The target is a DUF4376 domain-containing protein from Gammaproteobacteria.

Target sequence: MTPEMLEAAREARRQGIEAWRTEQEAKPFTFEWNGRIWNAGPDSLGRLSPVVMLAKSVTAQTHMAWSDADNQQVKLSMPELEELAAAMVQAQVDRNDEIYRRQRELKEELNSLKDLNSVRNFIVE

Starting nanobody, numbered sequentially along the chain: QVQLQESGGGLVQAGGSLRLSCAVSGIISSIFYTYWYRQAPGKQRELVAIINSNGVPLYADSAKGRFTISRDNTKNTVYLQMDNLKPEDTAVYYCNAYTSSSSYWGQGTQVTVSS

Backbone model:
């Protein structure tokens, strides 16, 4: 075992931790709001954010349908859609904070390993 | 499992009109919102209008009073009627839709407004 082999193995695992974080942040998930379960994640935000962005330009009092996690359409007022969007953003922030804390734990565990076999067998999860 | 195809673009003189179509095929029942975006060369993609499955429209400020979004559920097609076109409306126009798990984009249709 050479110092070069050990450092190459550590770098490979560091790259694995970064890939893992990217995958976790991109995953869909669910959260509770107003007595219902809703879909969240980057695709869900991409779907809802444009609607909320244009909501202030609506001249009539309109209700917009939005699907919950069971695919049931729920009629929401524009203020309710804004509340749902805020809750969805908060859920994403909270989830990303948990992912960040796990990333730190993984990096600390990796840095504590001093031999090649331990580093090569390190599991990112 | 959703496919989107834009059509109806072309060259038109300022003040003219065009009607864009976004034909939606596949598992359509999971789509509640359809979006029109546009992108001019060298610029960021810009939201133009949104319509939900019940036909309720929302418009960006740049589209209000000139553009009308509508849908025909029997043909599974969303339309963007563009009136009083200006050279600033020159762009590739894209339709976009989301399912619970994925987003889908058409390949775009070019609109060119000459002065």
């Amino acid at each position: 075992m050479t110092p070069e082999m050990l450092e190459a193995a550590r770098e490979a695992r560091r790259q694995g931790i970064e890939a893992w974080r990217t995958e976790q942040e991109a995953k869909p998930f669910t959260f509770e709001w107003n007595g219902r379960i809703w879909n969240a994640g980057p695709d869900s935000l991409g779907r809802l954010s444009p609607v909320v962005m244009l909501a202030k330009s609506v001249t009539a009092q309109t209700h917009m349908a939005w699907s919950d996690a069971d695919n049931q359409q729920v009629k929401l007022s524009m203020p309710e859609l804004e509340e749902l969007a805020a809750a969805m953003v908060q859920a994403q922030v909270d989830r990303n904070d948990e992912i960040y804390r796990r990333q730190r734990e993984l990096k600390e565990e990796l840095n504590s390993l001093k031999d090649l076999n331990s580093v090569r067998n390190f599991i990112v999860e | 499992q959703v496919q989107l195809q834009e059509s109806g673009g072309g060259l038109v003189q300022a003040g003219g009109s065009l009607r864009l179509s976004c034909a939606v095929s596949g598992i359509i029942s999971s789509i509640f919102y359809t979006y029109w975006y546009r992108q001019a060369p060298g610029k960021q993609r810009e939201l133009v209008a949104i319509i939900n499955s019940n036909g309720v429209p929302l418009y960006a400020d740049s589209a209000k009073g000139r553009f009308t979004i509508s849908r025909d559920n029997t043909k599974n097609t969303v339309y963007l009627q563009m009136d009083n076109l200006k050279p600033e409306d020159t762009a590739v126009y894209y339709c976009n839709a989301y399912t619970s798990s994925s987003s889908y984009w058409g390949q775009g249709t070019q609109v060119t407004v000459s002065s």

All structures and binding outcomes described here were computed, and none was measured.

## Trial 1

The binder received Y to R at position 33, Y to S at position 98 and S to W at position 100. Predicted affinity was far lower, with no reliable pose. In the starting design, Y33 in CDR1 lay against target V51, M64 and W66, while Y98 in CDR3 covered target D43, G46 and R47. Losing both rings may have removed much of the binding surface.

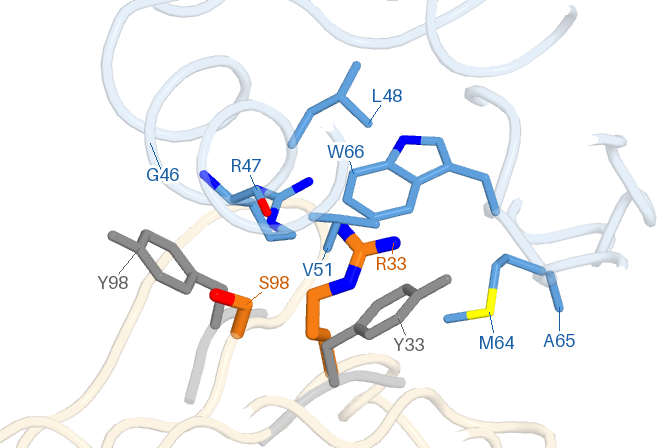
Y to R at position 33 and Y to S at position 98, overlaid on the earlier pose near target R47, V51 and W66, with old side chains gray, new ones orange and target residues blue. Throughout, dashed lines are the polar contacts of just the one model drawn; the description keeps to bonds found in a majority of the models.

## Trial 2

Changing N to M at position 54, Y to W at position 98 and S to Y at position 101 was expected to reduce affinity sharply. The model could not place this variant with confidence. Binder N54 and S101 had only grazed the target, so the bulkier ring at 98 was a plausible, though unisolated, cause.

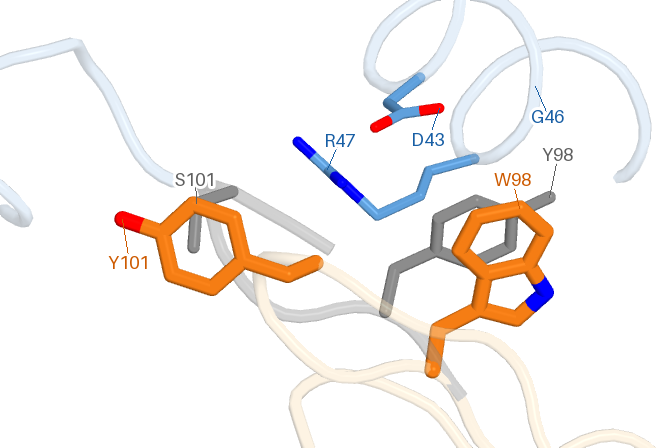
Y to W at position 98 and S to Y at position 101, beside target D43, G46 and R47.

## Trial 3

This trial combined Y to F at position 33, L to Y at position 58 and S to P at position 100. Predicted affinity fell steeply, and no dependable pose emerged. Phenylalanine lacks the hydroxyl with which binder Y33 could bond to the backbone of target A65. Tyrosine may also have fitted poorly where binder L58, in CDR2, met target V51, L54 and M64.

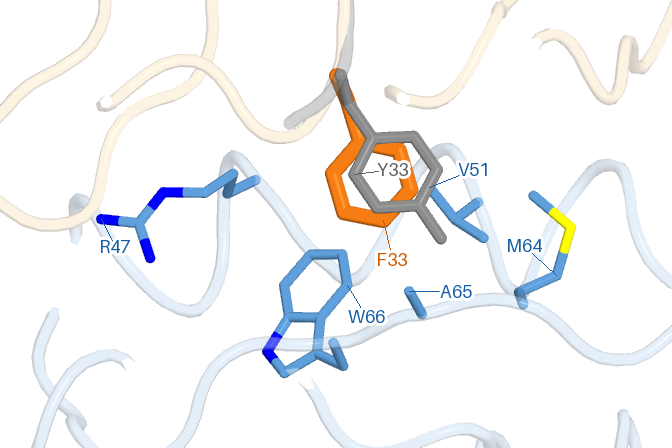
Y to F at position 33, overlaid on the earlier pose near target M64, A65 and W66.

## Trial 4

With P to T at position 57 and S to W at position 100, predicted affinity was much lower. Binder P57 had made no lasting contact, and S100 had only brushed target N39 and R47. Those contacts did not explain why the pose became uncertain.

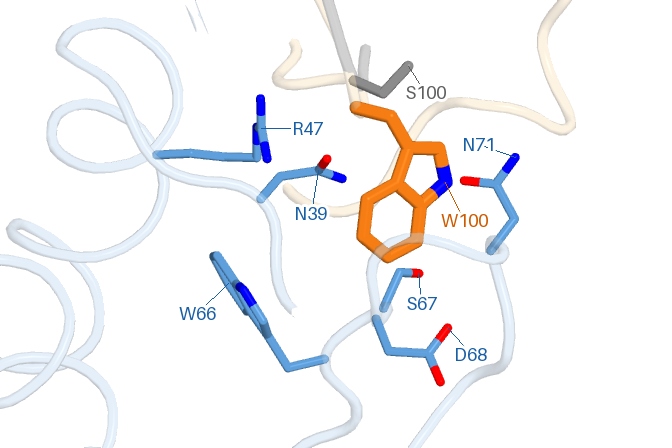
S to W at position 100, overlaid on the earlier pose near target N39, R47 and W66.

## Trial 5

The mutations were Y to K at position 35, I to V at position 50 and Y to M at position 59. They were expected to reduce affinity greatly and left no credible pose. Binder Y35 had rested on target R47 and P50 and hydrogen-bonded to the R47 backbone. Lysine would put a positive charge near that arginine, while valine would shorten the binder's reach from position 50 toward target P50, V51 and L54.

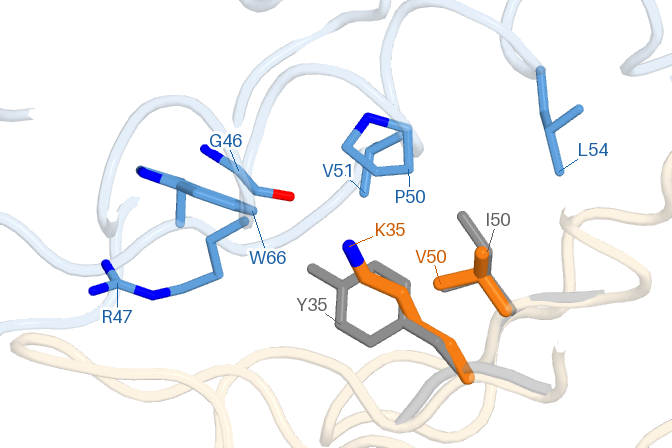
Y to K at position 35 and I to V at position 50, overlaid on the earlier pose near target R47, P50 and L54.

## Trial 6

Next came F to H at position 32, L to Y at position 58 and S to D at position 102. Predicted affinity was far lower, and the binder's placement was unresolved. Binder F32 had leaned on target S67 and Q73, and S102 had been marginal. As in trial 3, a tyrosine at 58 may have crowded a hydrophobic contact.

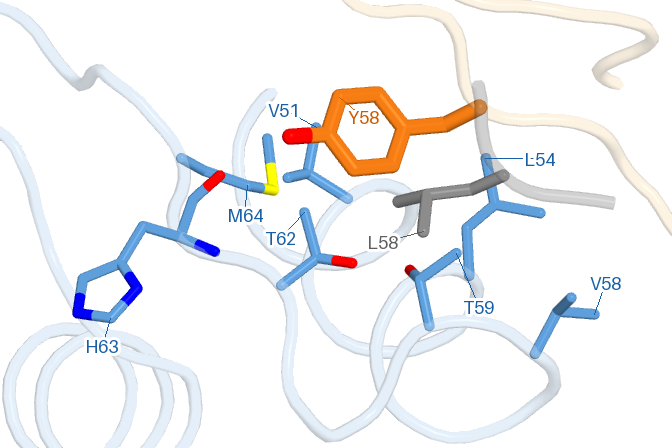
L to Y at position 58, beside target V51, L54 and M64.

## Trial 7

Pairing S to W at position 100 with S to R at position 101 gave much lower predicted affinity. Both CDR3 serines had been peripheral, with 101 near target D43. An arginine there might have paired with the aspartate, but no trustworthy pose supported that idea.

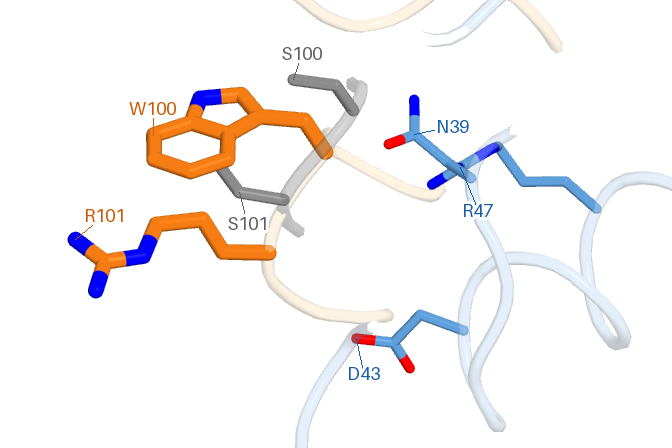
S to W at position 100 and S to R at position 101, near target N39, D43 and R47.

## Trial 8

The binder took Y to F at position 33, N to S at position 54 and Y to V at position 98. A large drop in predicted affinity followed, without a settled pose. Both tyrosine hydroxyls were gone, and valine was probably too small to cover target G46 and R47 as binder Y98 had.

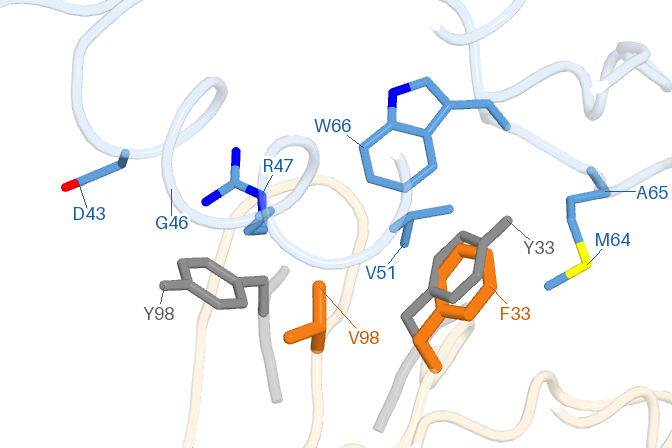
Y to F at position 33 and Y to V at position 98, near target G46, R47 and W66.

## Trial 9

Together, F to Y at position 32, Y to R at position 33 and I to V at position 50 were expected to reduce affinity severely. The pose was again unreliable. Arginine at binder position 33 would bring a positive charge close to target R47 and a hydrophobic patch, a possible liability shared with trial 1.

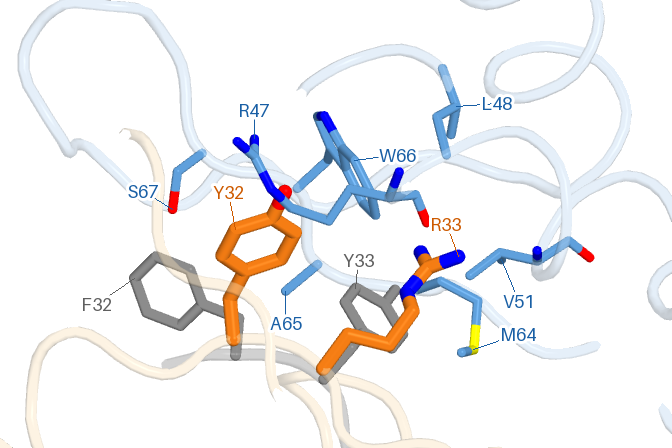
Y to R at position 33 and F to Y at position 32, overlaid on the earlier pose near target R47, W66 and S67.

## Trial 10

The mutations were F to H at position 32 and Y to W at position 33. Predicted affinity was far higher, and this variant became the current lead. Binder W33 kept the contacts with target V51, M64 and W66 but not the bond to A65, while H32 only skimmed target S67 and Q73. Elsewhere, binder Y98 gained a hydrogen bond to the target G46 backbone, and binder I50 lost touch with target P50. The broader ring may have covered the hydrophobic patch better, although neither mutation was tested alone.

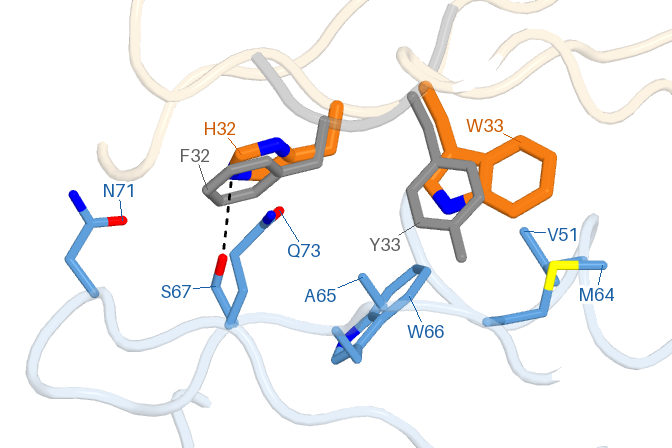
Y to W at position 33 and F to H at position 32, beside target M64, W66, S67 and Q73.

## Trial 11

The current lead received Y to W at position 35, I to V at position 50 and S to I at position 103. Predicted affinity dropped far below the lead's, with no convincing pose. Tryptophan may have been unable to reproduce the bond from binder Y35 to the target R47 backbone, and valine again trimmed a hydrophobic contact.

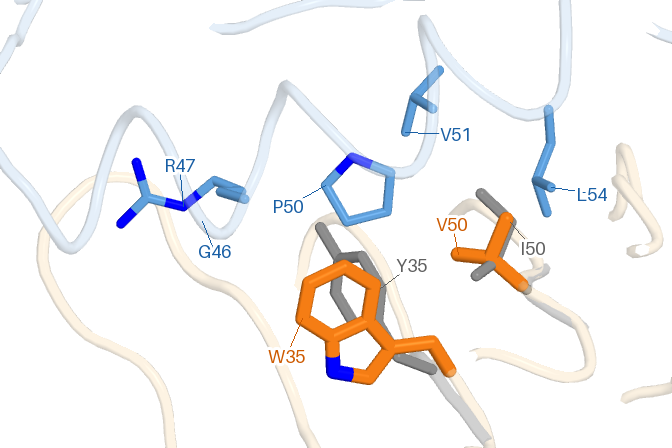
Y to W at position 35 and I to V at position 50, overlaid on the earlier pose near target R47, P50 and V51.

## Trial 12

This trial introduced W to Q at position 33, P to T at position 57 and S to W at position 100. The set was expected to enhance affinity and became the current lead, retaining H32. Binder Q33 gave up target V51 and M64 and lay against R47 and W66, while T57 and W100 made only glancing contacts. Binder I50 regained target P50, binder N52 reached target M64, and binder N54 bonded to the target H63 backbone. Binder T99 lost its backbone bond to target R47.

The same mutations at 57 and 100 had fared badly in trial 4, so their effect apparently depended on the residues at 32 and 33.

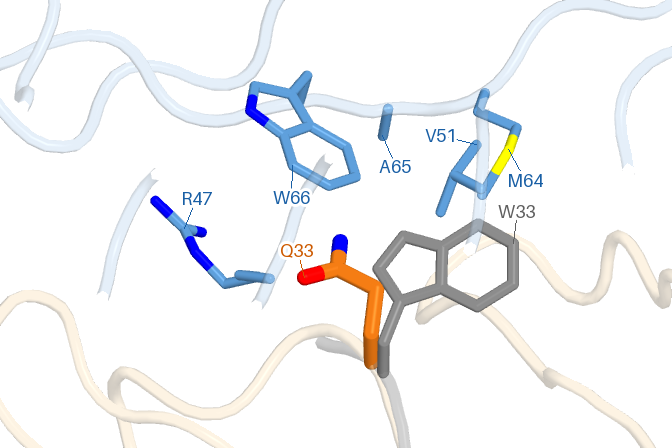
W to Q at position 33, beside target R47, V51, M64 and W66.

## Trial 13

With H to E at position 32, S to D at position 53 and S to T at position 101, predicted affinity was higher again. All were carried forward in the current lead. Binder H32 had by now formed a hydrogen bond to target S67. E32 bonded to the S67 side chain and backbone and to Q73, rested against W66, and formed a salt bridge with R47. Binder D53 turned a faint contact with target Q73 into a hydrogen bond, while T101 stayed peripheral.

Binder W100 also gained a backbone bond to target N39, though Q33 no longer nestled against target R47. The acidic side chains plausibly suited this surface rich in hydrogen-bond donors, but their separate contributions were unknown.

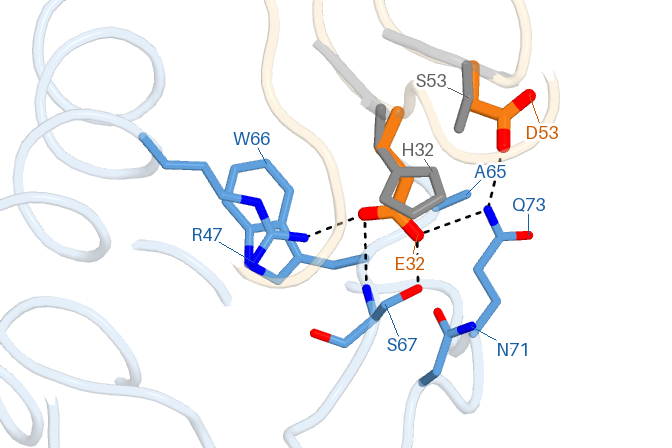
H to E at position 32 and S to D at position 53, near target R47, S67 and Q73.

## Trial 14

Substituting E to P at position 32 and Y to H at position 59 was expected to reduce affinity markedly. Proline kept none of the glutamate's contacts, whereas binder position 59 remained marginal. Neighboring bonds rearranged: binder D53 left target Q73 for a salt bridge with R47, and binder N52 lost its bond to the target A65 backbone. The new pairings apparently could not replace the E32 network.

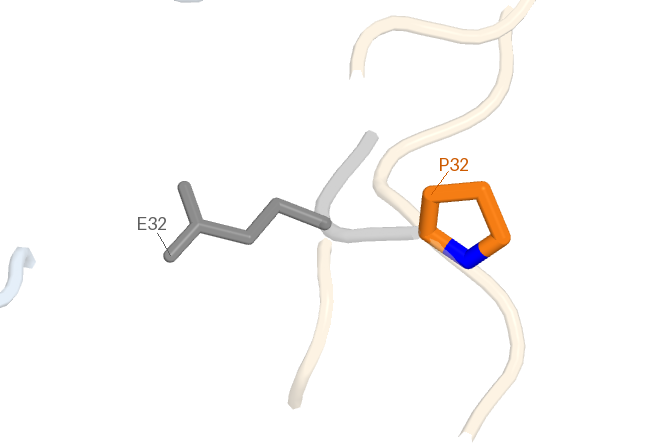
E to P at position 32, with the old binder overlaid on the new pose and no target residue near enough to draw.

## Trial 15

After V to L at position 56 and Y to L at position 59, predicted affinity was lower. Binder L56 touched target T62 and M64 just as valine had, and position 59 still contributed little. Binder N54 lost contact with target M64, perhaps because the longer leucine nudged CDR2.

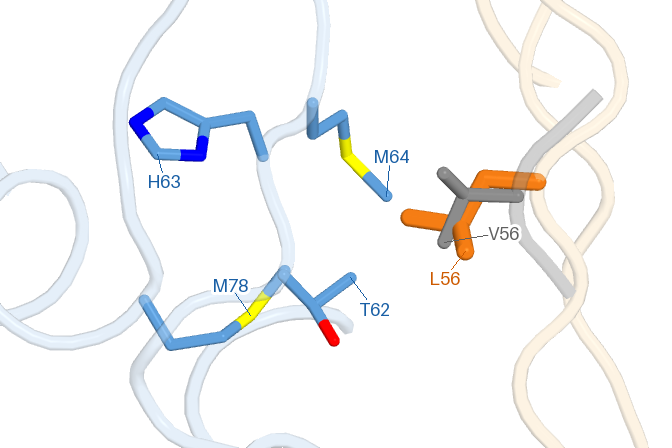
V to L at position 56, beside target T62, H63 and M64.

## Trial 16

The mutations Y to F at position 35 and L to I at position 58 were expected to reduce affinity. Binder F35 still lay against target R47 and P50 but could not bond to the R47 backbone. Binder I58 kept target L54 and V58 but lost V51. Either small loss could have mattered, and a new contact between binder W100 and target D70 did not make up the difference.

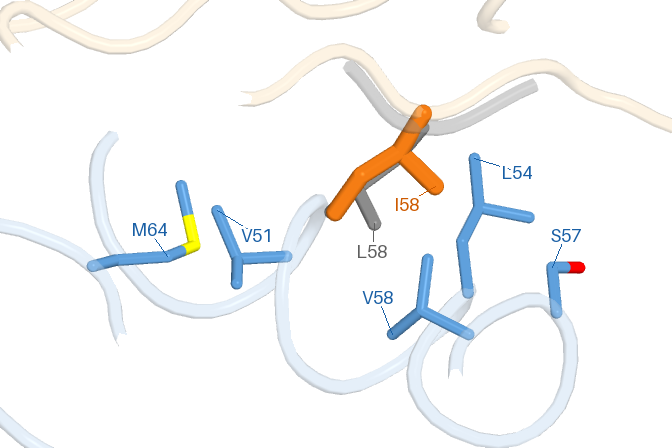
L to I at position 58, beside target V51, L54 and V58.

## Trial 17

This variant carried Y to N at position 35, D to G at position 53 and L to Y at position 58. Its predicted affinity was far lower, and its pose could not be established. The binder lost the ring that met target R47 and P50 and the carboxylate that bonded to target Q73, and again carried a bulky residue at 58.

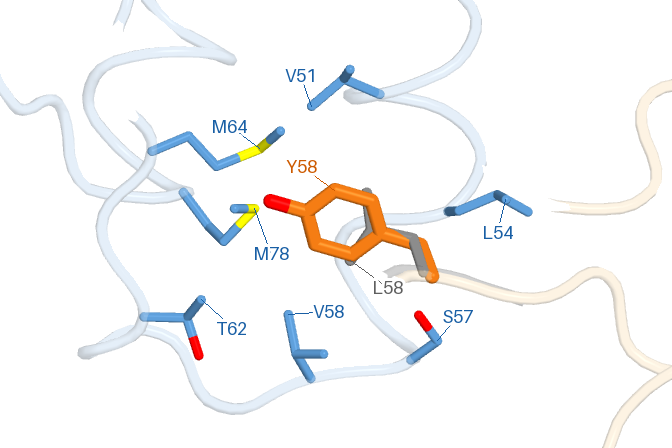
L to Y at position 58, overlaid on the earlier pose near target V51, L54 and V58.

## Trial 18

Changing E to N at position 32 and Y to R at position 35 lowered predicted affinity drastically, leaving no reliable pose. Asparagine could not form a salt bridge with target R47, and the new arginine would sit near that same positive charge. Attraction may have given way to repulsion.

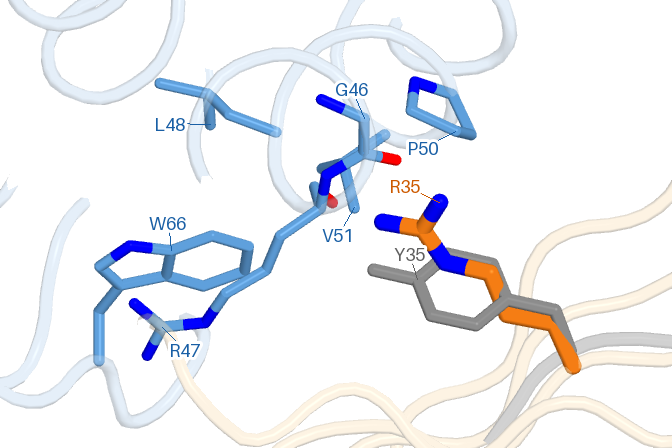
Y to R at position 35, overlaid on the earlier pose near target G46, R47 and P50.

## Trial 19

With Y to F at position 98 and S to F at position 103, predicted affinity was much lower. Binder F98 still touched target R47 but lost G46, including the backbone hydrogen bond, while position 103 stayed marginal. The pose shifted, breaking the bonds from binder Q33 to target R47 and from binder W100 to target N39. This suggested that the Y98 hydroxyl helped hold the binder in register.

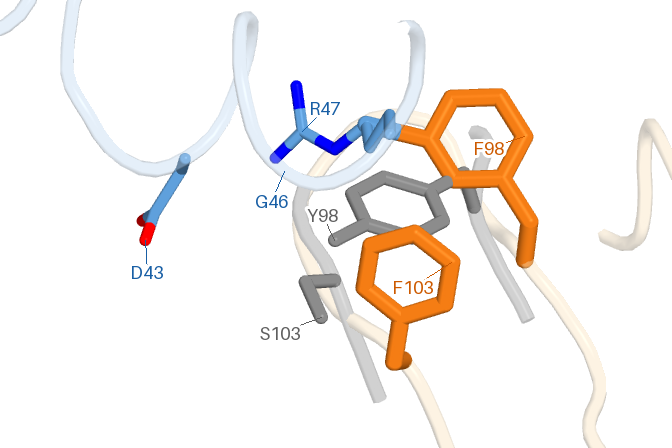
Y to F at position 98 and S to F at position 103, near target D43, G46 and R47.

## What the predictions favor

The best design came from trial 13, with a confidently modelled interface and far higher predicted affinity than the start. It differed from the start by E32, Q33, D53, T57, W100 and T101.

Final sequence: QVQLQESGGGLVQAGGSLRLSCAVSGIISSIEQTYWYRQAPGKQRELVAIINDNGVTLYADSAKGRFTISRDNTKNTVYLQMDNLKPEDTAVYYCNAYTWTSSYWGQGTQVTVSS

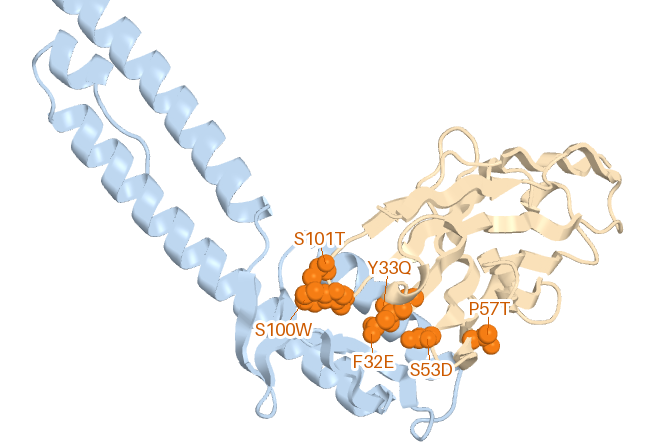
The whole final complex, with the target pale blue, the binder pale orange and side chains that differ from the start as orange spheres.

The predictions favor a polar network around target R47, S67 and Q73, built from glutamate at binder position 32, glutamine at 33 and aspartate at 53. They also favor tyrosines at binder positions 35 and 98, whose rings meet target R47 and whose hydroxyls can bond to the target backbone. Every variant that replaced either tyrosine had lower predicted affinity, although each carried other mutations too.

On the target's hydrophobic stretch of P50, V51, L54, V58 and M64, the predictions favor the binder's aliphatic L47, I50, V56 and L58 at their existing size and shape. Binder N52 and N54 add bonds to the target backbone at A65 and H63. Binder W100 reaches target N39, A69 and N71, but it appeared in improved designs only after positions 32 and 33 had changed.

The predictions argue against positive charges at binder positions 33 and 35, loss of the acid at 32, a shorter side chain at 50 and tyrosine at 58.